Student: The target is a Sel1 repeat family protein from Acinetobacter.

Target sequence: MSYQRAKYFEHLALNTFSKYPTALTESDETNQRNAIWYFLNAALQGYSTAQFKLGMLYLNGQLGLDPNETKAEMWLNLAANQGHSEALDVLNQLQSHYS

Starting nanobody: EVQLVESGGGLVQPGGSLRLSCAASGRTSSIIVMAWYRQAPGKGRELVAGIFLDSPPEYADSVKGRFTISRDNAKNTLYLQMNSLRPEDTAVYYCVAKVDPRGPGPFSSEDDYDYWGQGTLVTVSS

Predicted complex (target, then binder):
Amino acid sequence: MSYQRAKYFEHLALNTFSKYPTALTESDETNQRNAIWYFLNAALQGYSTAQFKLGMLYLNGQLGLDPNETKAEMWLNLAANQGHSEALDVLNQLQSHYS
Amino acid sequence: EVQLVESGGGLVQPGGSLRLSCAASGRTSSIIVMAWYRQAPGKGRELVAGIFLDSPPEYADSVKGRFTISRDNAKNTLYLQMNSLRPEDTAVYYCVAKVDPRGPGPFSSEDDYDYWGQGTLVTVSS
């Protein structure tokens, strides 16, 4: 439920933005914050898909988040530790960038 | 087990400025929302400004353009810069924090905050 609610608000934020492509409205910002809120809720419940999504949102600075690689890696590690294969692939790419 | 301590309140003339601080201690890494609420004499508590994770801050309409919320993660301190103060800004200001994601959004209801500071009084009077 929390993940589905997150996708709903994400959809609203992206479609409202297309109506006014040069600026965000207050409802766009609210929809972005609500999307992140429900992704966080699902990730804290242990859903690896939500942990992966939140990690990617931090990595790419999406839905109004400032990019934050440290927080991105934290969430991606939680997903990878549960067997999320794409999260592990992203972490490996990040680690080879550091080397 | 977060503790919040506000400071920086005081008496100021209309048009003046104050900067409030909220020092957070304890398990601060679990905090997902920090905000400022205020309660004017005889009134209910209202959201002034809030920060949810690394999202842009939210402001009450009555303070937009005059107040700025910010934080220093290294010091675990939340700030509220209050400019162009008016008599209606007179209130006790509370720092609040959420660690559990309750409610239909980050700033949905005062009842959803886990921790409240003791408050700091701001009086704006000519």

Tutor: All the structures and binding outcomes here are computed predictions, and none comes from an experiment.

Student: Numbering each chain sequentially, the first mutant has P57D in the binder's CDR2 and R102S in its CDR3. Would you keep it or drop it?

Tutor: Drop it; predicted binding suffers. In the starting design, P57 only grazes the target's R33, and R102 its W37. The mutant cannot be placed on the target with confidence, and neither substitution can be blamed separately. The starting design remains the template, meaning the best design so far, on which the next mutant is built.

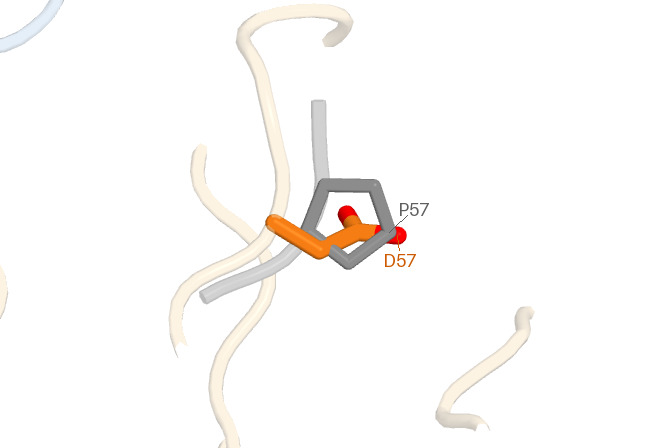
P57D in close-up, with the old side chain gray and the new one orange; target residues, blue in other close-ups, are too distant to be drawn. Only one of the repeated predictions is pictured each time, with dashes for its possible hydrogen bonds; the text counts only contacts that most of the models share.

Student: Does the binder bind the target better with F52L, in CDR2?

Tutor: No, it is predicted to bind worse. F52 lies against a hydrophobic patch formed by the target's I36, W37 and L40, while the leucine mutant has no reliable pose. This template may depend on the broad ring to cover that patch.

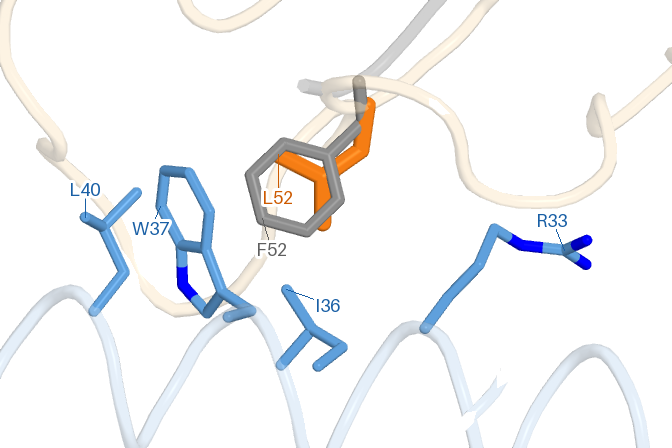
F52L with the target's R33, I36, W37 and L40.

Student: Would you label P56L, also in CDR2, a gain, a loss or neutral?

Tutor: A predicted gain, so it joins the template. P56 contacts the target's G64 and makes a backbone hydrogen bond to R33. Leucine instead rests against R33, I36, G64 and L65. Nearby, the binder's S55 now meets the target's D66, while the binder's D54 loses its hydrogen bond and packing with Y58 and its backbone hydrogen bond with D66. Leucine's greater nonpolar reach plausibly outweighs those losses.

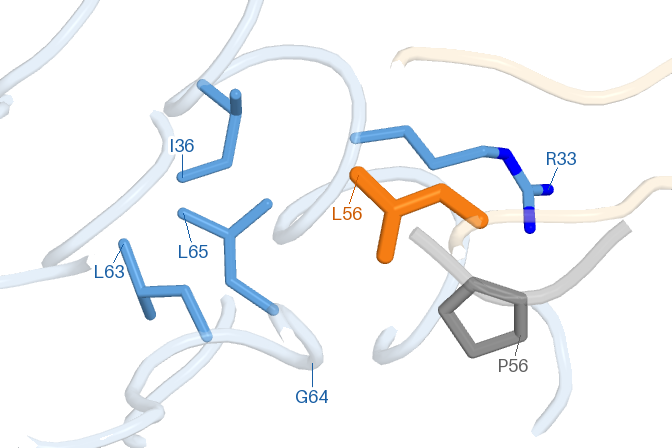
P56L with the target's R33, I36, L63, G64 and L65.

Student: Is I32M, in CDR1, expected to increase affinity?

Tutor: No; a large decrease is expected. I32 sits against the target's W37 and L40, and with methionine no convincing complex emerges. Both side chains are hydrophobic, which suggests that the compact, branched shape of isoleucine matters here.

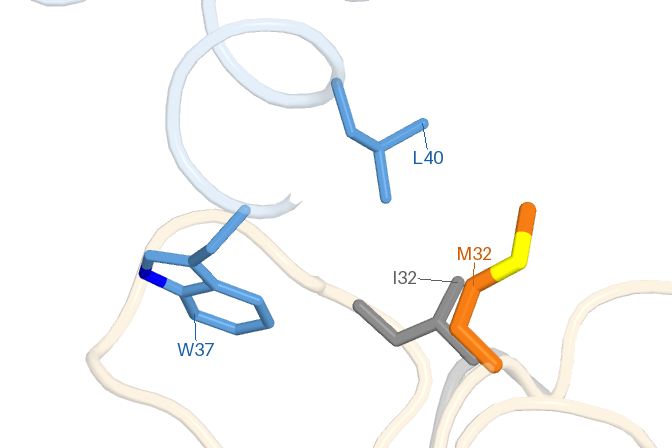
I32M laid onto the template's pose, with the target's W37 and L40.

Student: Would you keep or drop E58K, in CDR2?

Tutor: Keep it; predicted binding improves, and this becomes the template. E58 lies against the target's R33 and forms a salt bridge with it, whereas lysine hardly reaches it. The binder's D54 recovers its contacts with Y58 and D66, although S55 leaves D66 and L56 leaves R33 and I36. Giving up the salt bridge may let the loop settle more favorably, but the contacts do not fully explain the gain.

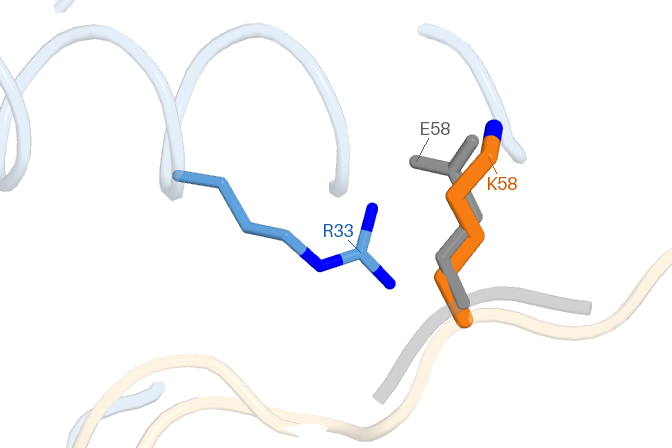
E58K beside the target's R33.

Student: Does the binder do better with P101A, in CDR3?

Tutor: No, modelled binding is worse. P101 fits against the target's W37, N41 and L44. Alanine keeps W37 and N41 and makes a backbone hydrogen bond to N41, but falls short of L44. The binder's D54 also loses its hydrogen bond to Y58. The proline ring probably supplies both nonpolar surface and loop stiffness.

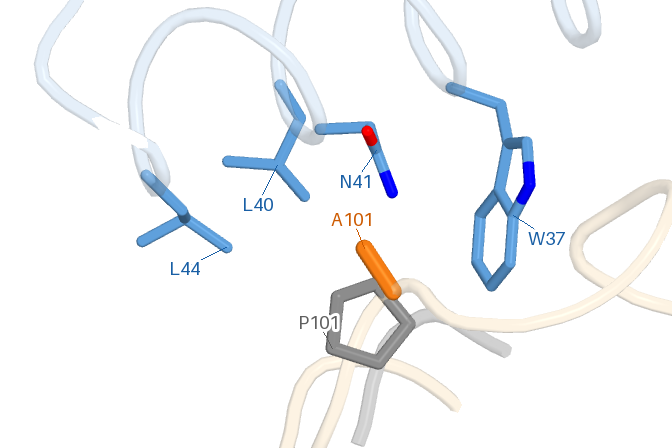
P101A with the target's W37, L40, N41 and L44.

Student: How would you label G105K with P106Y, both in CDR3: gain, loss or neutral?

Tutor: A large predicted loss. G105 brushes the target's N34 and W37, and P106 leans on W37. The mutant yields no trustworthy pose. Glycine and proline often shape tight turns, so two bulky replacements could distort this loop, though their effects cannot be separated here.

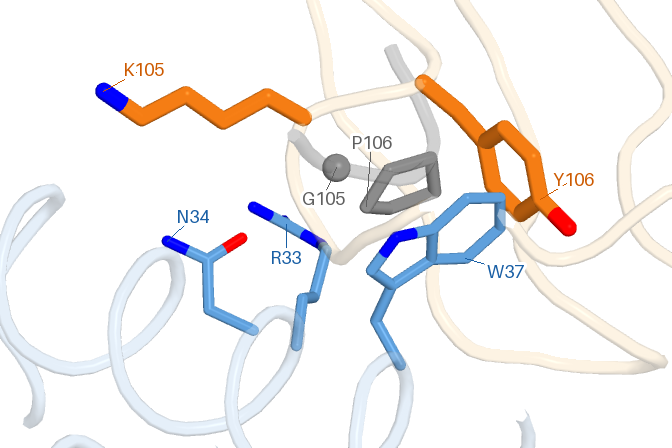
G105K and P106Y laid onto the template's pose, with the target's R33, N34 and W37.

Student: Should we expect I32E to raise affinity?

Tutor: No; a decrease is expected. Of the target residues that isoleucine contacts, glutamate keeps L40 and loses W37. In CDR2, L56 picks up the target's R33, I36 and G64, while D54 lets go of Y58 and D66. A carboxylate is probably a poor match for this nonpolar patch, though polarity cannot be the whole story, given how badly methionine fares.

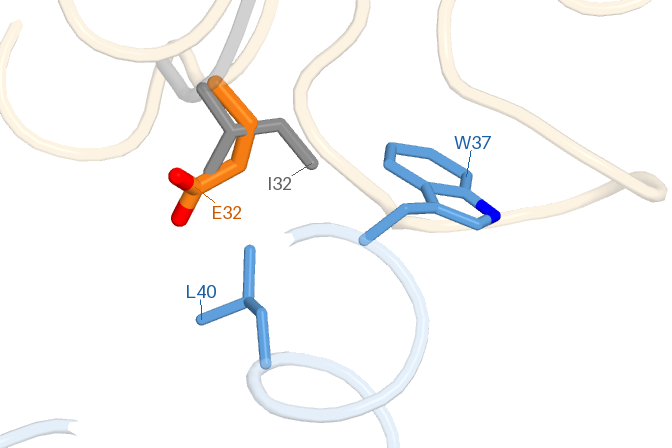
I32E with the target's W37 and L40.

Student: And F52I: keep or drop?

Tutor: Drop it; computed binding suffers badly. In this template, F52 spans the target's R33, I36, W37 and L40, and isoleucine retains only R33. The binder's L56 gains I36 and G64, and P101 gains a backbone hydrogen bond to N41, but D54 parts from Y58 and D66. Isoleucine branches close to the backbone and seems unable to extend into the patch as the ring does.

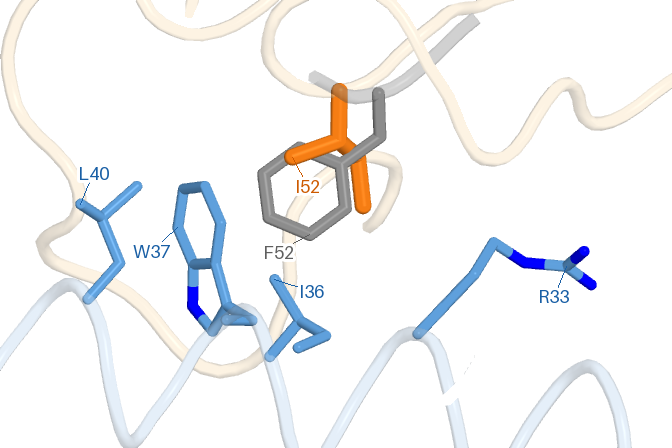
F52I with the target's R33, I36, W37 and L40.

Student: Is binding better with P101V and G105W together?

Tutor: No, it is predicted to be far worse. The template has P101 against the target's W37, N41 and L44, and G105 just within reach of N34 and W37. The mutant's placement is too uncertain to show new contacts. Losing the proline ring, adding a large indole, or both could disturb CDR3.

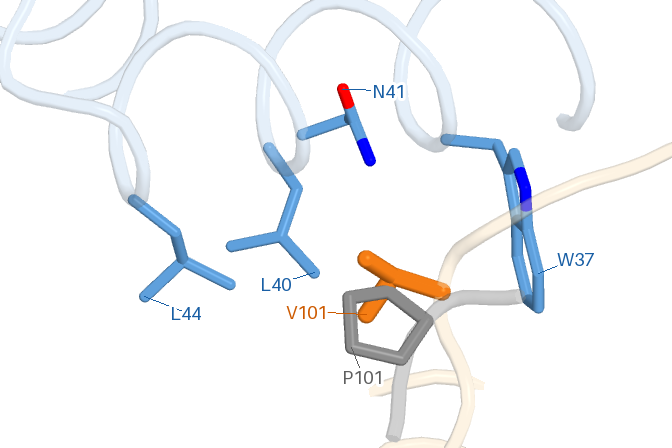
P101V with the target's W37, L40, N41 and L44.

Student: Is G105M alone a gain, a loss or neutral?

Tutor: A large loss in predicted binding. Where glycine skims the target's N34 and W37, methionine presses on R33 and W37. The binder's L56 adds contacts with R33 and G64, and P101 a backbone hydrogen bond to N41, while D54 loses Y58 and D66. Extra contact need not help: the loop may require glycine's small size or the backbone angles it allows.

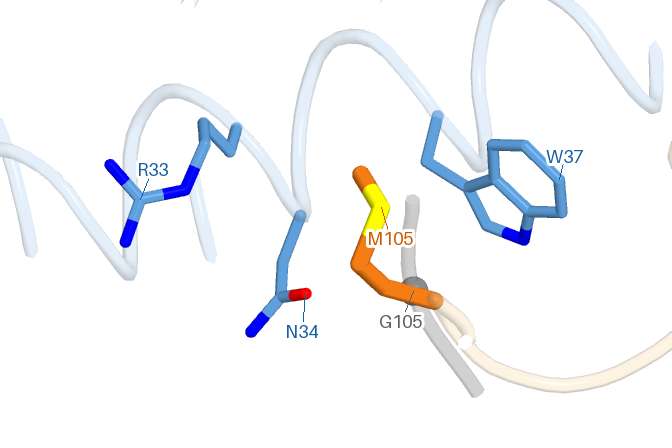
G105M with the target's R33, N34 and W37.

Student: Is I32L in CDR1, together with S55G in CDR2, expected to increase affinity?

Tutor: No; a large decrease is expected. I32 nestles against the target's W37 and L40, while S55 has only glancing contact with R33, I36, G64 and L65. No dependable pose is found for the mutant. Leucine's different branching might spoil the fit, or glycine might loosen CDR2, but the pair does not tell us which.

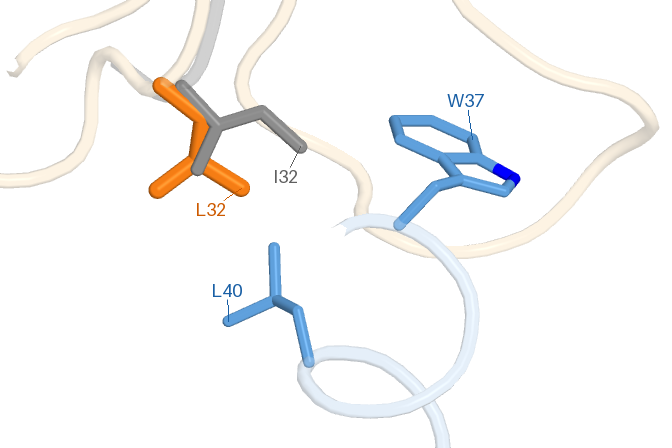
I32L laid onto the template's pose, with the target's W37 and L40.

Student: Would you keep or drop the mutant with P57K in CDR2 and K98M in CDR3?

Tutor: Keep it; predicted binding improves, and both substitutions enter the template. Position 57 keeps its backbone hydrogen bond to the target's R33, and position 98 stays against W37. The binder's L53 and S55 now contact L65, and S55 hydrogen bonds to the backbone of D66, as D54 gives up Y58 and D66. Replacing proline may let CDR2 shift, and uncharged methionine may suit W37, but this comparison credits only the pair.

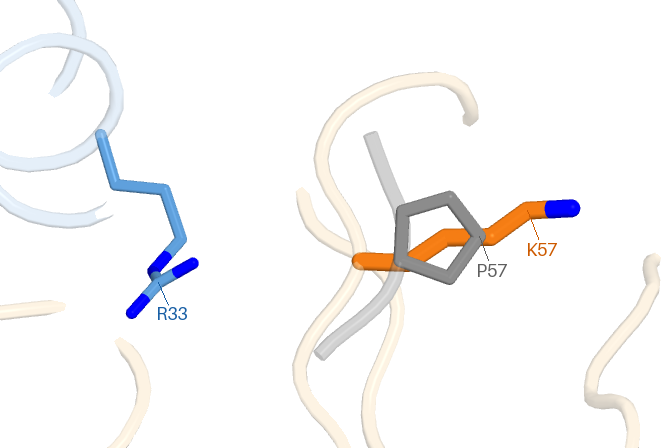
P57K beside the target's R33.

Student: Does the binder bind better with F52W?

Tutor: No, the prediction is much worse. Phenylalanine covers the target's I36, W37 and L40, whereas the tryptophan mutant finds no well-defined position. Its larger ring system is probably too much for the space, so being aromatic is not enough.

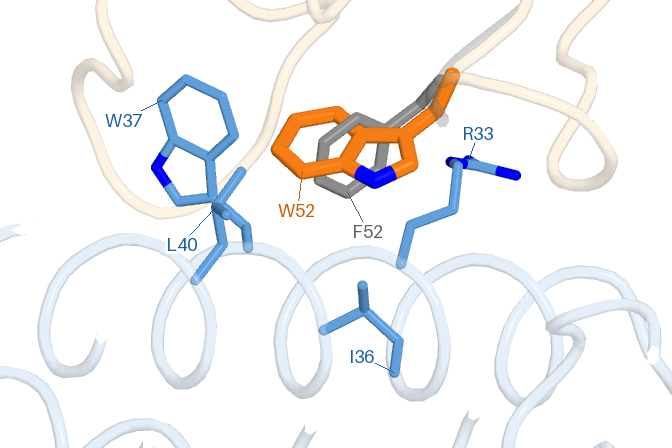
F52W laid onto the template's pose, with the target's R33, I36, W37 and L40.

Student: What label does P106I get: gain, loss or neutral?

Tutor: Loss, and the predicted drop is large. P106 rests on the target's W37, and with isoleucine the complex cannot be modelled confidently. Isoleucine is nonpolar too, so what goes missing is likely the shape of the proline ring or its restraint on the backbone.

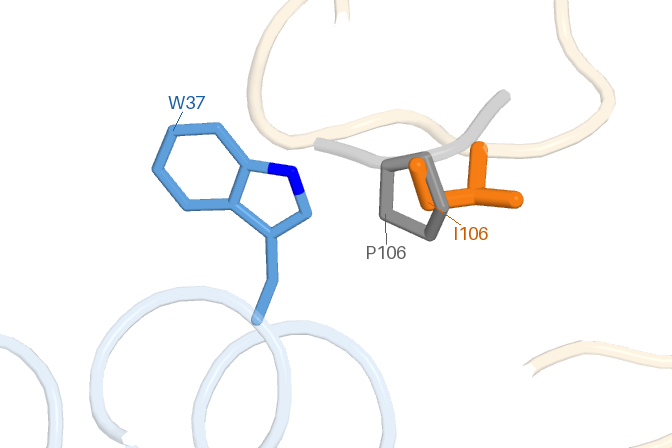
P106I laid onto the template's pose, with the target's W37.

Student: On the current template, is F52L expected to increase affinity?

Tutor: No; about the same affinity is expected, and the template keeps F52. Leucine holds on to the target's I36 and W37, loses L40 and gains R33, while the binder's S55 adds a hydrogen bond to the backbone of G64. The same substitution is unfavorable in the starting design, so its effect depends on the rest of the binder. Perhaps the altered CDR2 now supports a smaller side chain here.

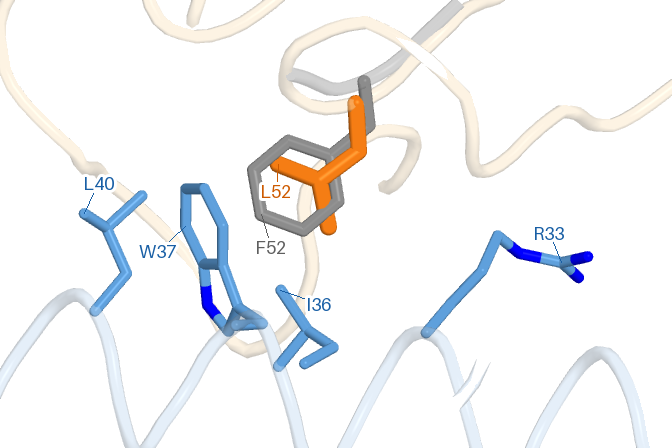
F52L amid the target's R33, I36, W37 and L40.

Student: K57P puts the original proline back. Keep it or drop it?

Tutor: Drop it; modelled binding suffers. Both residues make the backbone hydrogen bond to the target's R33, so the contacts do not explain the difference. Because M98 stays in place, this mutant does show that lysine at 57 contributes in its own right. Whether M98 also helps remains open.

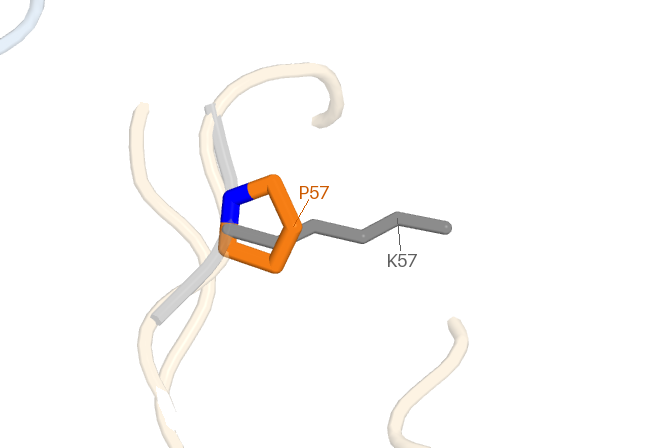
K57P, with no target residue near enough to be drawn.

Student: Does the binder bind the target better with R102Y, in CDR3?

Tutor: No, it is computed to bind worse. Arginine and tyrosine alike make only marginal contact with the target's W37, so the interface offers no clear reason. R102 stays.

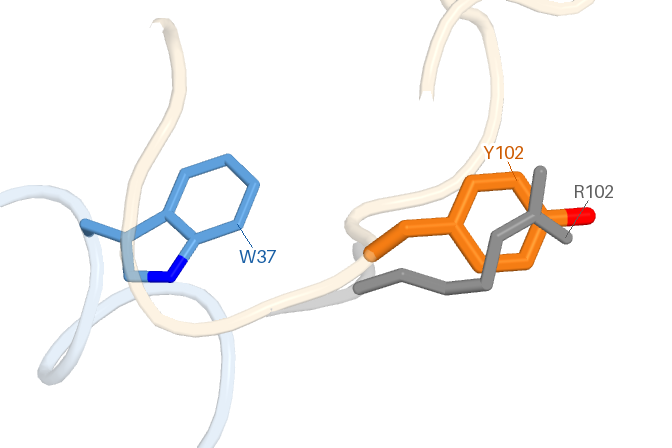
R102Y beside the target's W37.

Student: Which design is best overall?

Tutor: The one carrying P56L, P57K, E58K and K98M. It is predicted to bind far better than the starting design, with moderate confidence in the modelled interface.

Final sequence: EVQLVESGGGLVQPGGSLRLSCAASGRTSSIIVMAWYRQAPGKGRELVAGIFLDSLKKYADSVKGRFTISRDNAKNTLYLQMNSLRPEDTAVYYCVAMVDPRGPGPFSSEDDYDYWGQGTLVTVSS

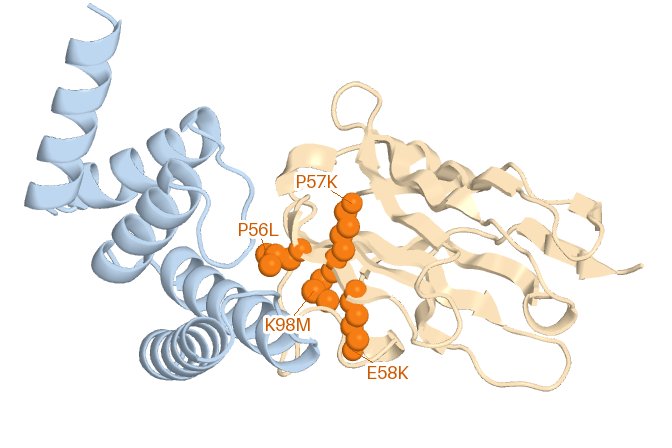
The whole final complex, with the target pale blue, the binder pale orange and the side chains that differ from the start as orange spheres.

Student: So what does this target want from a binder?

Tutor: The predictions favor closely fitted nonpolar side chains around the target's W37 and its helical neighbors I36, L40 and L44. On the binder, that means isoleucine at 32, phenylalanine at 52 and prolines at 101 and 106, with glycine kept at 105. Leucine at 52 is tolerated only in the later template. M98 also lies against W37, and arginine is preferred to tyrosine at 102.

In CDR2, they favor leucine at 56, reaching the target's R33, I36 and G64, and lysines at 57 and 58. Simple charge matching is a poor guide there, since K58 ends up close to the positively charged R33. The final model also has salt bridges from the binder's D54 and K64 to the target's K71 and E26, respectively, and backbone hydrogen bonds from the binder's G103 and P104 to W37 and Y38, though no mutant tests these.

The predictions argue against methionine or glutamate at 32, isoleucine or tryptophan at 52, a bulky residue at 105, and replacing the prolines at 101 and 106. Around W37, they favor a side chain of the right shape over one that is merely larger or more hydrophobic.